# Mutations in a minibinder against a Bradyrhizobium terminase

Target, a terminase from Bradyrhizobium: MTTPKPPSHLSRTAKTWWRQVHDGYDLDEHHRHLLRLACESMDEAEKARAALASEGHVVVDRFGCQKESPWCGIEHKAQNRFRILCRELGLDVQQGDGPRMPRDATYGTRR

Starting minibinder: QHSSSYASNMRNFADDMYKMIASLLRRARRAKERARSRASERERERERARARRLRKIAKTMLKYLIKMLQ

Here is the predicted structure of the unmutated complex.
Amino acid sequence: MTTPKPPSHLSRTAKTWWRQVHDGYDLDEHHRHLLRLACESMDEAEKARAALASEGHVVVDRFGCQKESPWCGIEHKAQNRFRILCRELGLDVQQGDGPRMPRDATYGTRR
Amino acid sequence: QHSSSYASNMRNFADDMYKMIASLLRRARRAKERARSRASERERERERARARRLRKIAKTMLKYLIKMLQ
């Protein structure tokens, strides 16, 4: 059984991570879609970071006014999407150890 | 100068990323512990392989985070 190829538009780093997640987890079609979106968000955040490093956080618009670079917002939105998608993929939750207790419960975990 | 909103957003992102990386590394540690209690070498290697895979995922996430924080 072969691992699906990473989408060709992903960066080298994102392709590496995509393969690693596939190797570490048995993903269904829904989770593969989430992983693709997470990888795309990873690349968009990195692109925004590179633009900020090159151009600075303040830019001059076509009217001569100083404004915050739009890359700041793009970076934040991409980072936020990546975080949310990783949570949906279950990367922050231990699988197979037992259910997580509700916040207002104090009992220990049982199987 | 970075805005205070930008710095706060970056701190929150880093905190969440560190939590996810720590979770993956805890899972890898547990797989390594399970390997020690397996009766066969095939089962031990399966658990060690899982630990290695989880560490690879975490390592790439950590490299990405360090780059974003530079």

Nothing here is measured; every structure and every outcome is a computed prediction.

## Round 1: Y6→E and M10→F

For Y6→E with M10→F, both in the binder's first helix, the predicted binding verdict against the starting design is neutral. Y6 rests against target L52, H57, C72 and E75 and hydrogen-bonds to E75. The glutamate instead meets target H76 and sits near the like charge of E68, while F10 keeps the methionine's contact with target Q79. The mutations could each be harmless or could offset one another. Neither is kept.

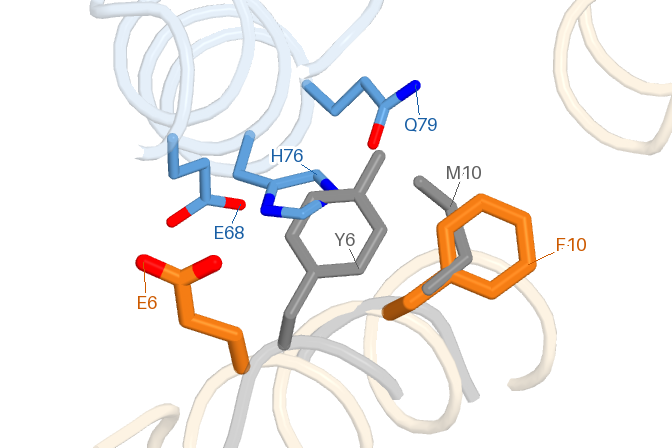
Y6→E and M10→F near target E68, H76 and Q79, with the old binder laid onto the new pose, old side chains in gray, new ones in orange and target residues in blue. Here and below, any dashes link polar atoms that lie close in one sampled model; the discussion ignores those that don't recur across predictions.

## Round 2: K56→Q

Against the starting design, K56→Q in the second helix is predicted to bind far worse. The lysine lies against target Q20, which the glutamine only grazes. Elsewhere, binder R27 loses its hydrogen bond to the backbone of target V93, and binder M20 gains contact with target R83. These modest shifts do not readily explain so large a drop. K56 stays.

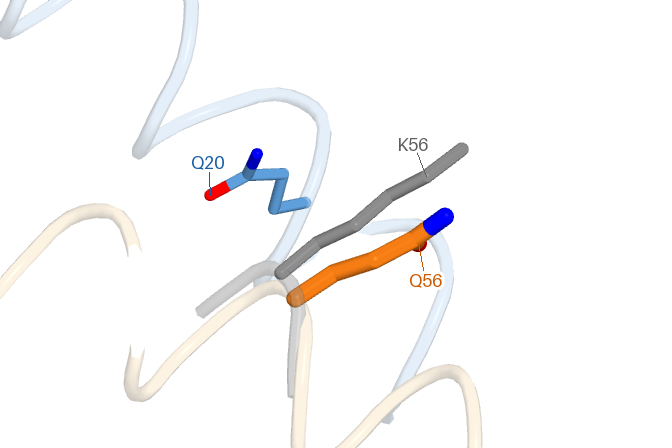
K56→Q beside target Q20.

## Round 3: Y64→F

In the Y64→F variant, the interaction with the target is predicted to be strengthened. The tyrosine, in the second helix, contacts target M42 and F82; phenylalanine keeps these and also reaches A45 and E46. Removing the hydroxyl plausibly lets the ring settle against this helical surface without burying a polar group.

Other contacts shift too: binder R30 gains a hydrogen bond to target Q94, and binder F13 exchanges target F82 for R83. This variant becomes the best design so far.

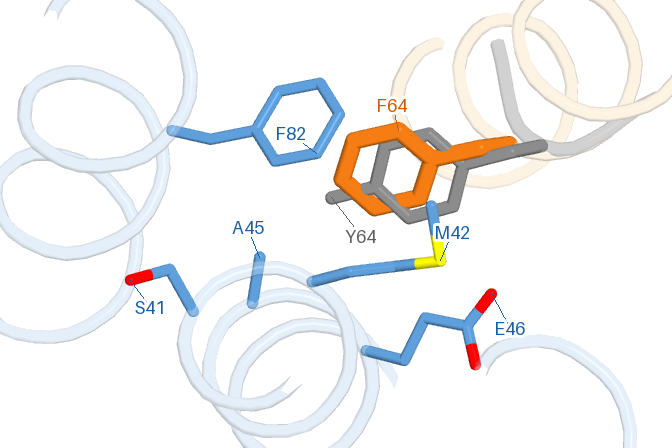
Y64→F among target S41, M42, A45, E46 and F82.

## Round 4: D16→A and R53→K

For D16→A with R53→K, the predicted binding verdict is favorable. In the first helix, alanine stays against target R83 but gives up the aspartate's salt bridges to R83 and R87. In the second helix, lysine contacts target D23 and G24 just as arginine does.

No new contact explains the gain. Salt bridges do not always repay the cost of stripping water from their charges, which may apply here, but neither mutation can be credited alone. Both join F64 in the best design so far.

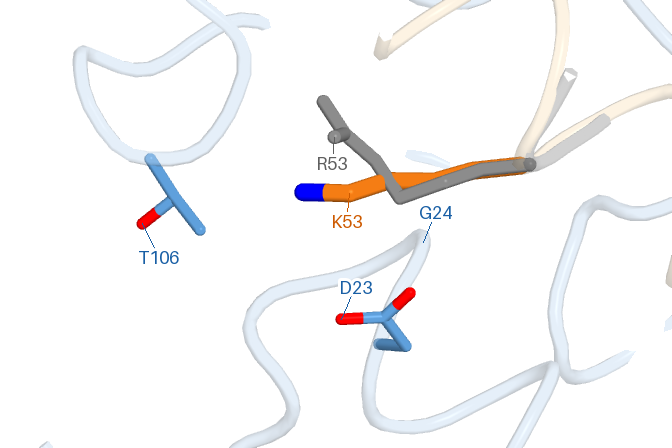
R53→K with target D23, G24 and T106.

## Round 5: M10→Q

Compared with the best design so far, M10→Q is predicted to be equivalent. Packing between this first-helix position and target Q79 gives way to a hydrogen bond with the same residue, and binder Y6 gains contact with target L52. Q79 appears to accept either a nonpolar or a polar neighbor. M10 is retained.

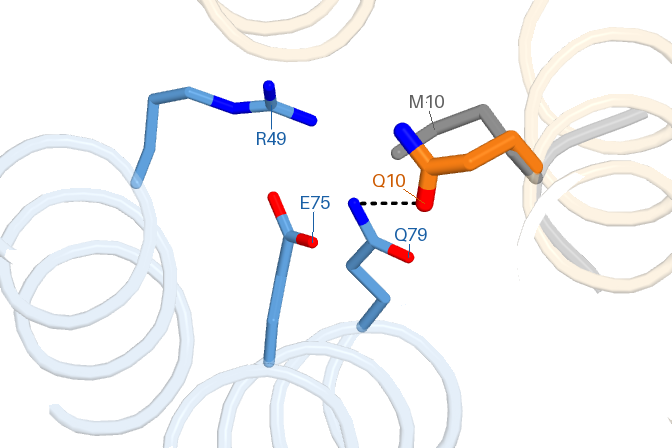
M10→Q with target R49, E75 and Q79.

## Round 6: F13→N

In the F13→N variant, the modelled interaction is weakened. The ring, in the first helix, leans on target Q79, whereas asparagine contacts target R83 and hydrogen-bonds to it. Among other shifts, binder M10 loses target Q79 and binder Y6 loses target H57 and a hydrogen bond to R49. The bulky ring may help seat this stretch of helix in a way that a small polar group cannot. F13 stays.

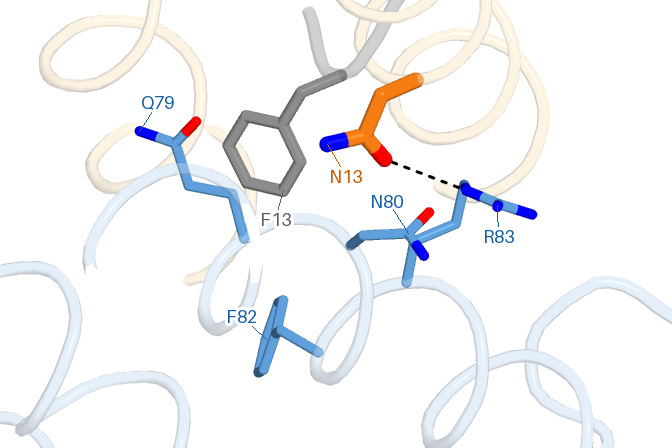
F13→N with target Q79, N80, F82 and R83.

## Round 7: K56→M

For K56→M, the computed binding verdict is neutral. Methionine lies against target Q20 as lysine does, and no other contact changes. The positive charge at this second-helix position therefore seems dispensable. The mutation is not carried forward.

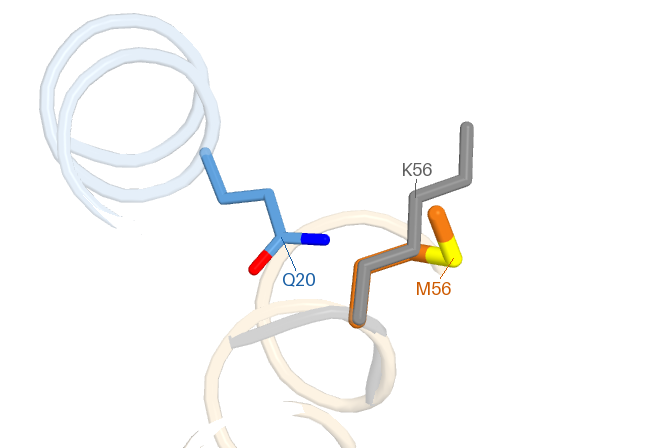
K56→M beside target Q20.

## Round 8: K56→A

Relative to the best design so far, K56→A is predicted to bind about equally well. Even alanine maintains the contact with target Q20, so a long side chain also seems unnecessary. Of the replacements tried here, only glutamine loosens that contact, which may bear on its poor result, although it is tested in an earlier design. K56 remains.

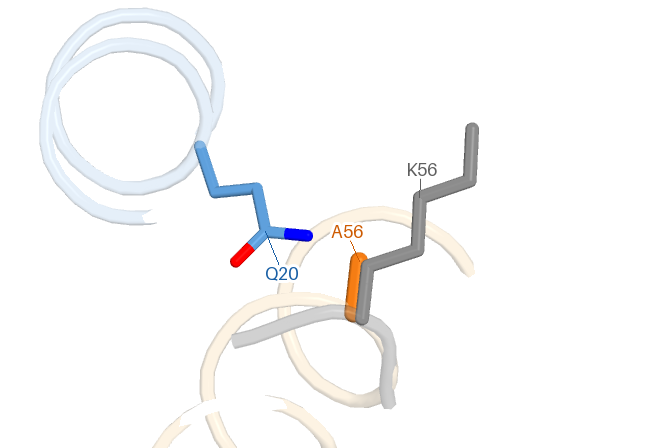
K56→A beside target Q20.

## Round 9: R30→K

In the R30→K variant, the predicted interaction is preserved. The arginine, in the first helix, hydrogen-bonds to Q94 in a target loop, while lysine finds no lasting partner. That bond probably contributes little, as is common where water can substitute. The mutation is not kept.

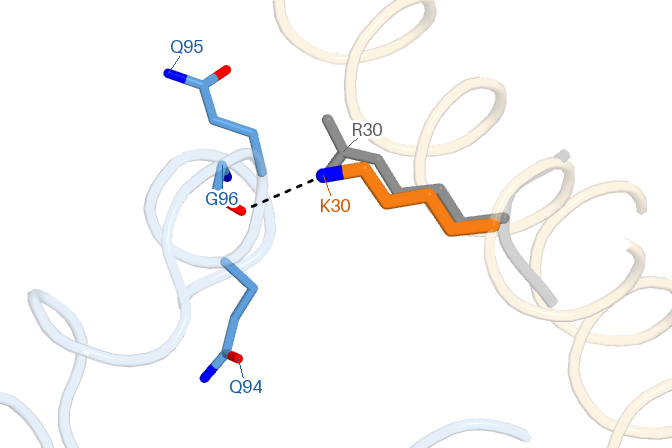
R30→K near target Q94, Q95 and G96.

## Round 10: A16→S and R38→S

For A16→S with R38→S, the predicted binding verdict is neutral. Serine at position 16 touches target R83 as alanine does, and position 38, in a binder loop, has no persistent target contact with either side chain. A small polar residue thus appears acceptable beside R83. Neither mutation is adopted.

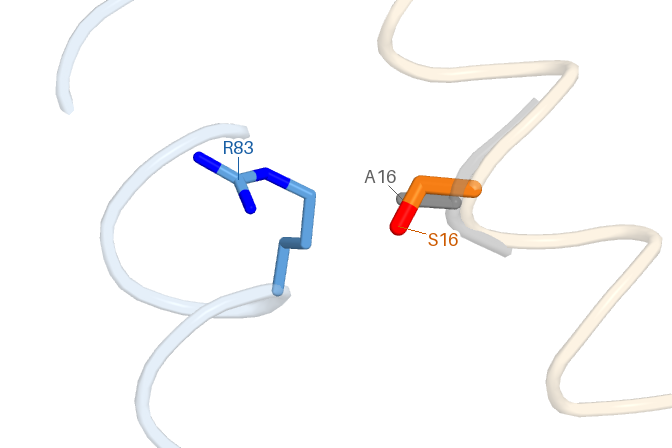
A16→S beside target R83.

## Round 11: Q70→N

Set against the best design so far, Q70→N is computed to be equivalent. The binder's terminal glutamine forms a backbone hydrogen bond with target R49, which the asparagine only brushes. Chain ends are often mobile, so a bond here may be worth little. Q70 stays.

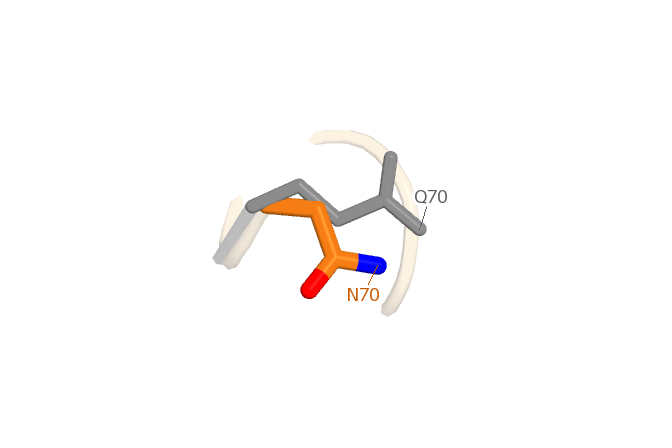
Q70→N, with no target residue close enough to be drawn.

## Round 12: M61→F

In the M61→F variant, the interaction is predicted to be greatly weakened. The methionine, in the second helix, sits against target W17; phenylalanine keeps that contact and adds target F82 and C86. The added contacts do not themselves explain the loss. One possibility is that a rigid ring crowds a hydrophobic space that flexible methionine fits comfortably. M61 is retained.

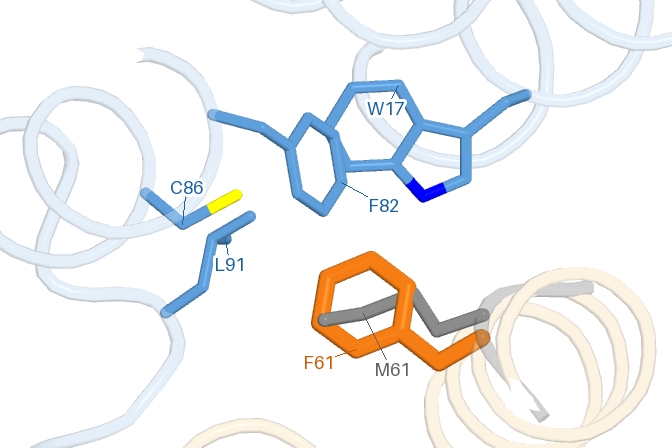
M61→F among target W17, F82, C86 and L91.

## Round 13: I57→S

For I57→S, the predicted binding verdict is strongly unfavorable. From the second helix, isoleucine spans target Q20, V21 and Y25, but serine reaches only Q20. Binder K53 and L54 also lose target G24 and Y25, respectively, and binder R27 loses its bond to the backbone of target V93. The branched hydrophobic side chain likely anchors this region, and new contacts by binder M20 and M61 do not make up for its removal. I57 stays.

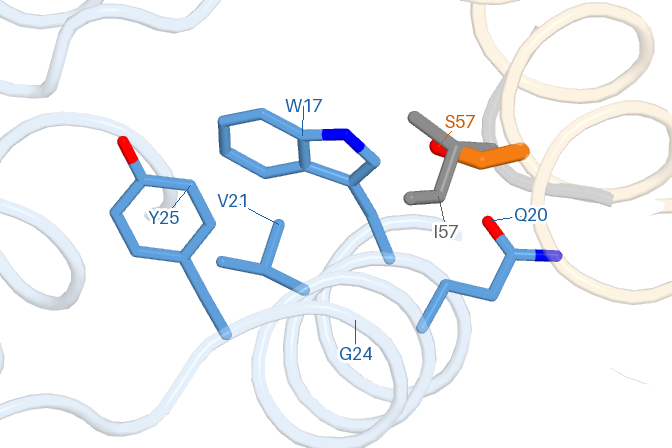
I57→S with target W17, Q20, V21, G24 and Y25.

## Round 14: R50→Q

With the best design so far as the reference, R50→Q is predicted to be equivalent. Both side chains only skim target G24, suggesting that this second-helix position is peripheral. Binder R27 loses its hydrogen bond to the backbone of target L91 at no evident cost. The mutation is not carried forward.

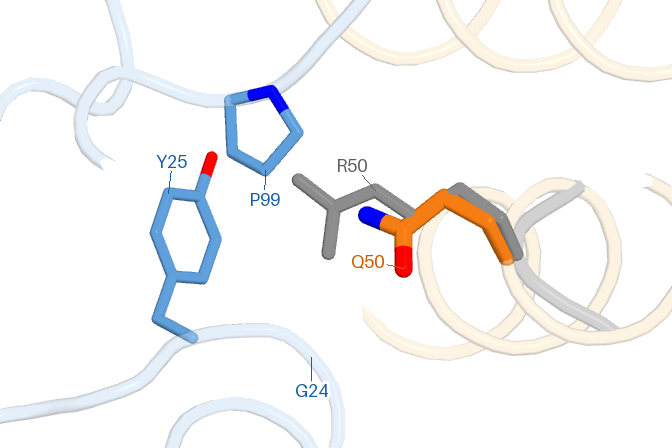
R50→Q near target G24, Y25 and P99.

## Round 15: R27→M and M68→R

In the variant carrying R27→M and M68→R, the modelled interaction is preserved. R27, in the first helix, hydrogen-bonds to target Y25 and the backbone of L91 and V93, all of which methionine touches only lightly.

In the second helix, M68 lies against target A45, E46 and R49. Arginine trades this packing for salt bridges with target E46 and E75 and a hydrogen bond to Q79. It keeps the backbone bond with target R49 but brings a like charge close to it. Gains and losses may cancel, though the paired test cannot establish this. Neither mutation is kept.

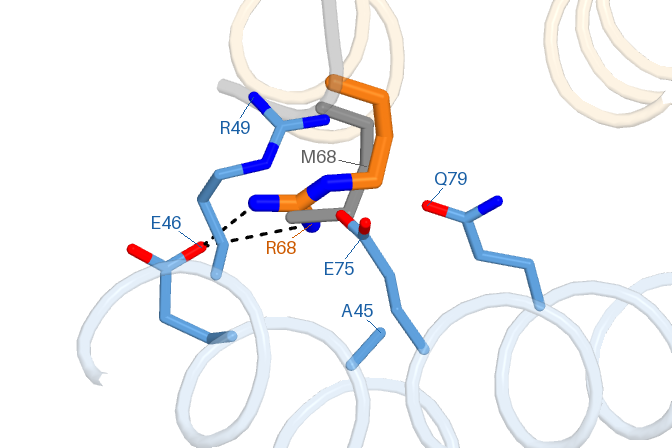
M68→R among target A45, E46, R49, E75 and Q79.

## Round 16: R27→K

Against the best design so far, R27→K is predicted to bind equivalently. Lysine keeps the hydrogen bond to the backbone of target V93 but loses the arginine's bonds to Y25 and L91 and its contact with Q94. The fuller network with these target loops appears unnecessary. R27 remains.

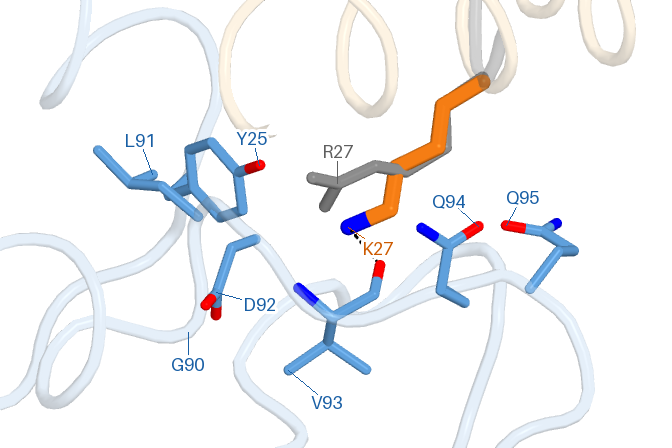
R27→K with target Y25 and the stretch from G90 to Q95.

## The final design

The best design overall carries D16→A, R53→K and Y64→F. It is predicted to bind better than the starting design, and its interface is modelled with confidence.

Final sequence: QHSSSYASNMRNFADAMYKMIASLLRRARRAKERARSRASERERERERARARKLRKIAKTMLKFLIKMLQ

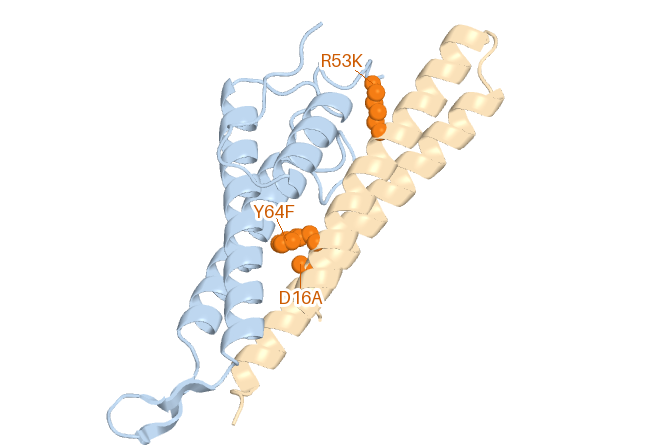
The whole final complex, with the target in pale blue, the binder in pale orange and the side chains that differ from the start as orange spheres.

## What the target wants from a binder

The predictions favor well-fitted hydrophobic side chains along the binder's second helix: a branched isoleucine at 57 against target Q20, V21 and Y25, a flexible methionine at 61 against target W17, and phenylalanine rather than tyrosine at 64 against target M42, A45, E46 and F82. On the first helix, they favor keeping the ring at 13 beside target Q79. Alanine at 16 and lysine at 53 are favored as a pair, with their separate contributions unresolved.

The substitutions tried at binder positions 10, 27, 30, 50 and 70 leave predicted binding about the same, even when hydrogen bonds come or go. Position 56 accepts lysine, methionine or alanine, each of which stays against target Q20.

The predictions argue against small polar residues at binder positions 13 and 57, phenylalanine at 61 and glutamine at 56. Overall, they suggest that the shape of the nonpolar contacts matters more on this surface than additional hydrogen bonds or salt bridges.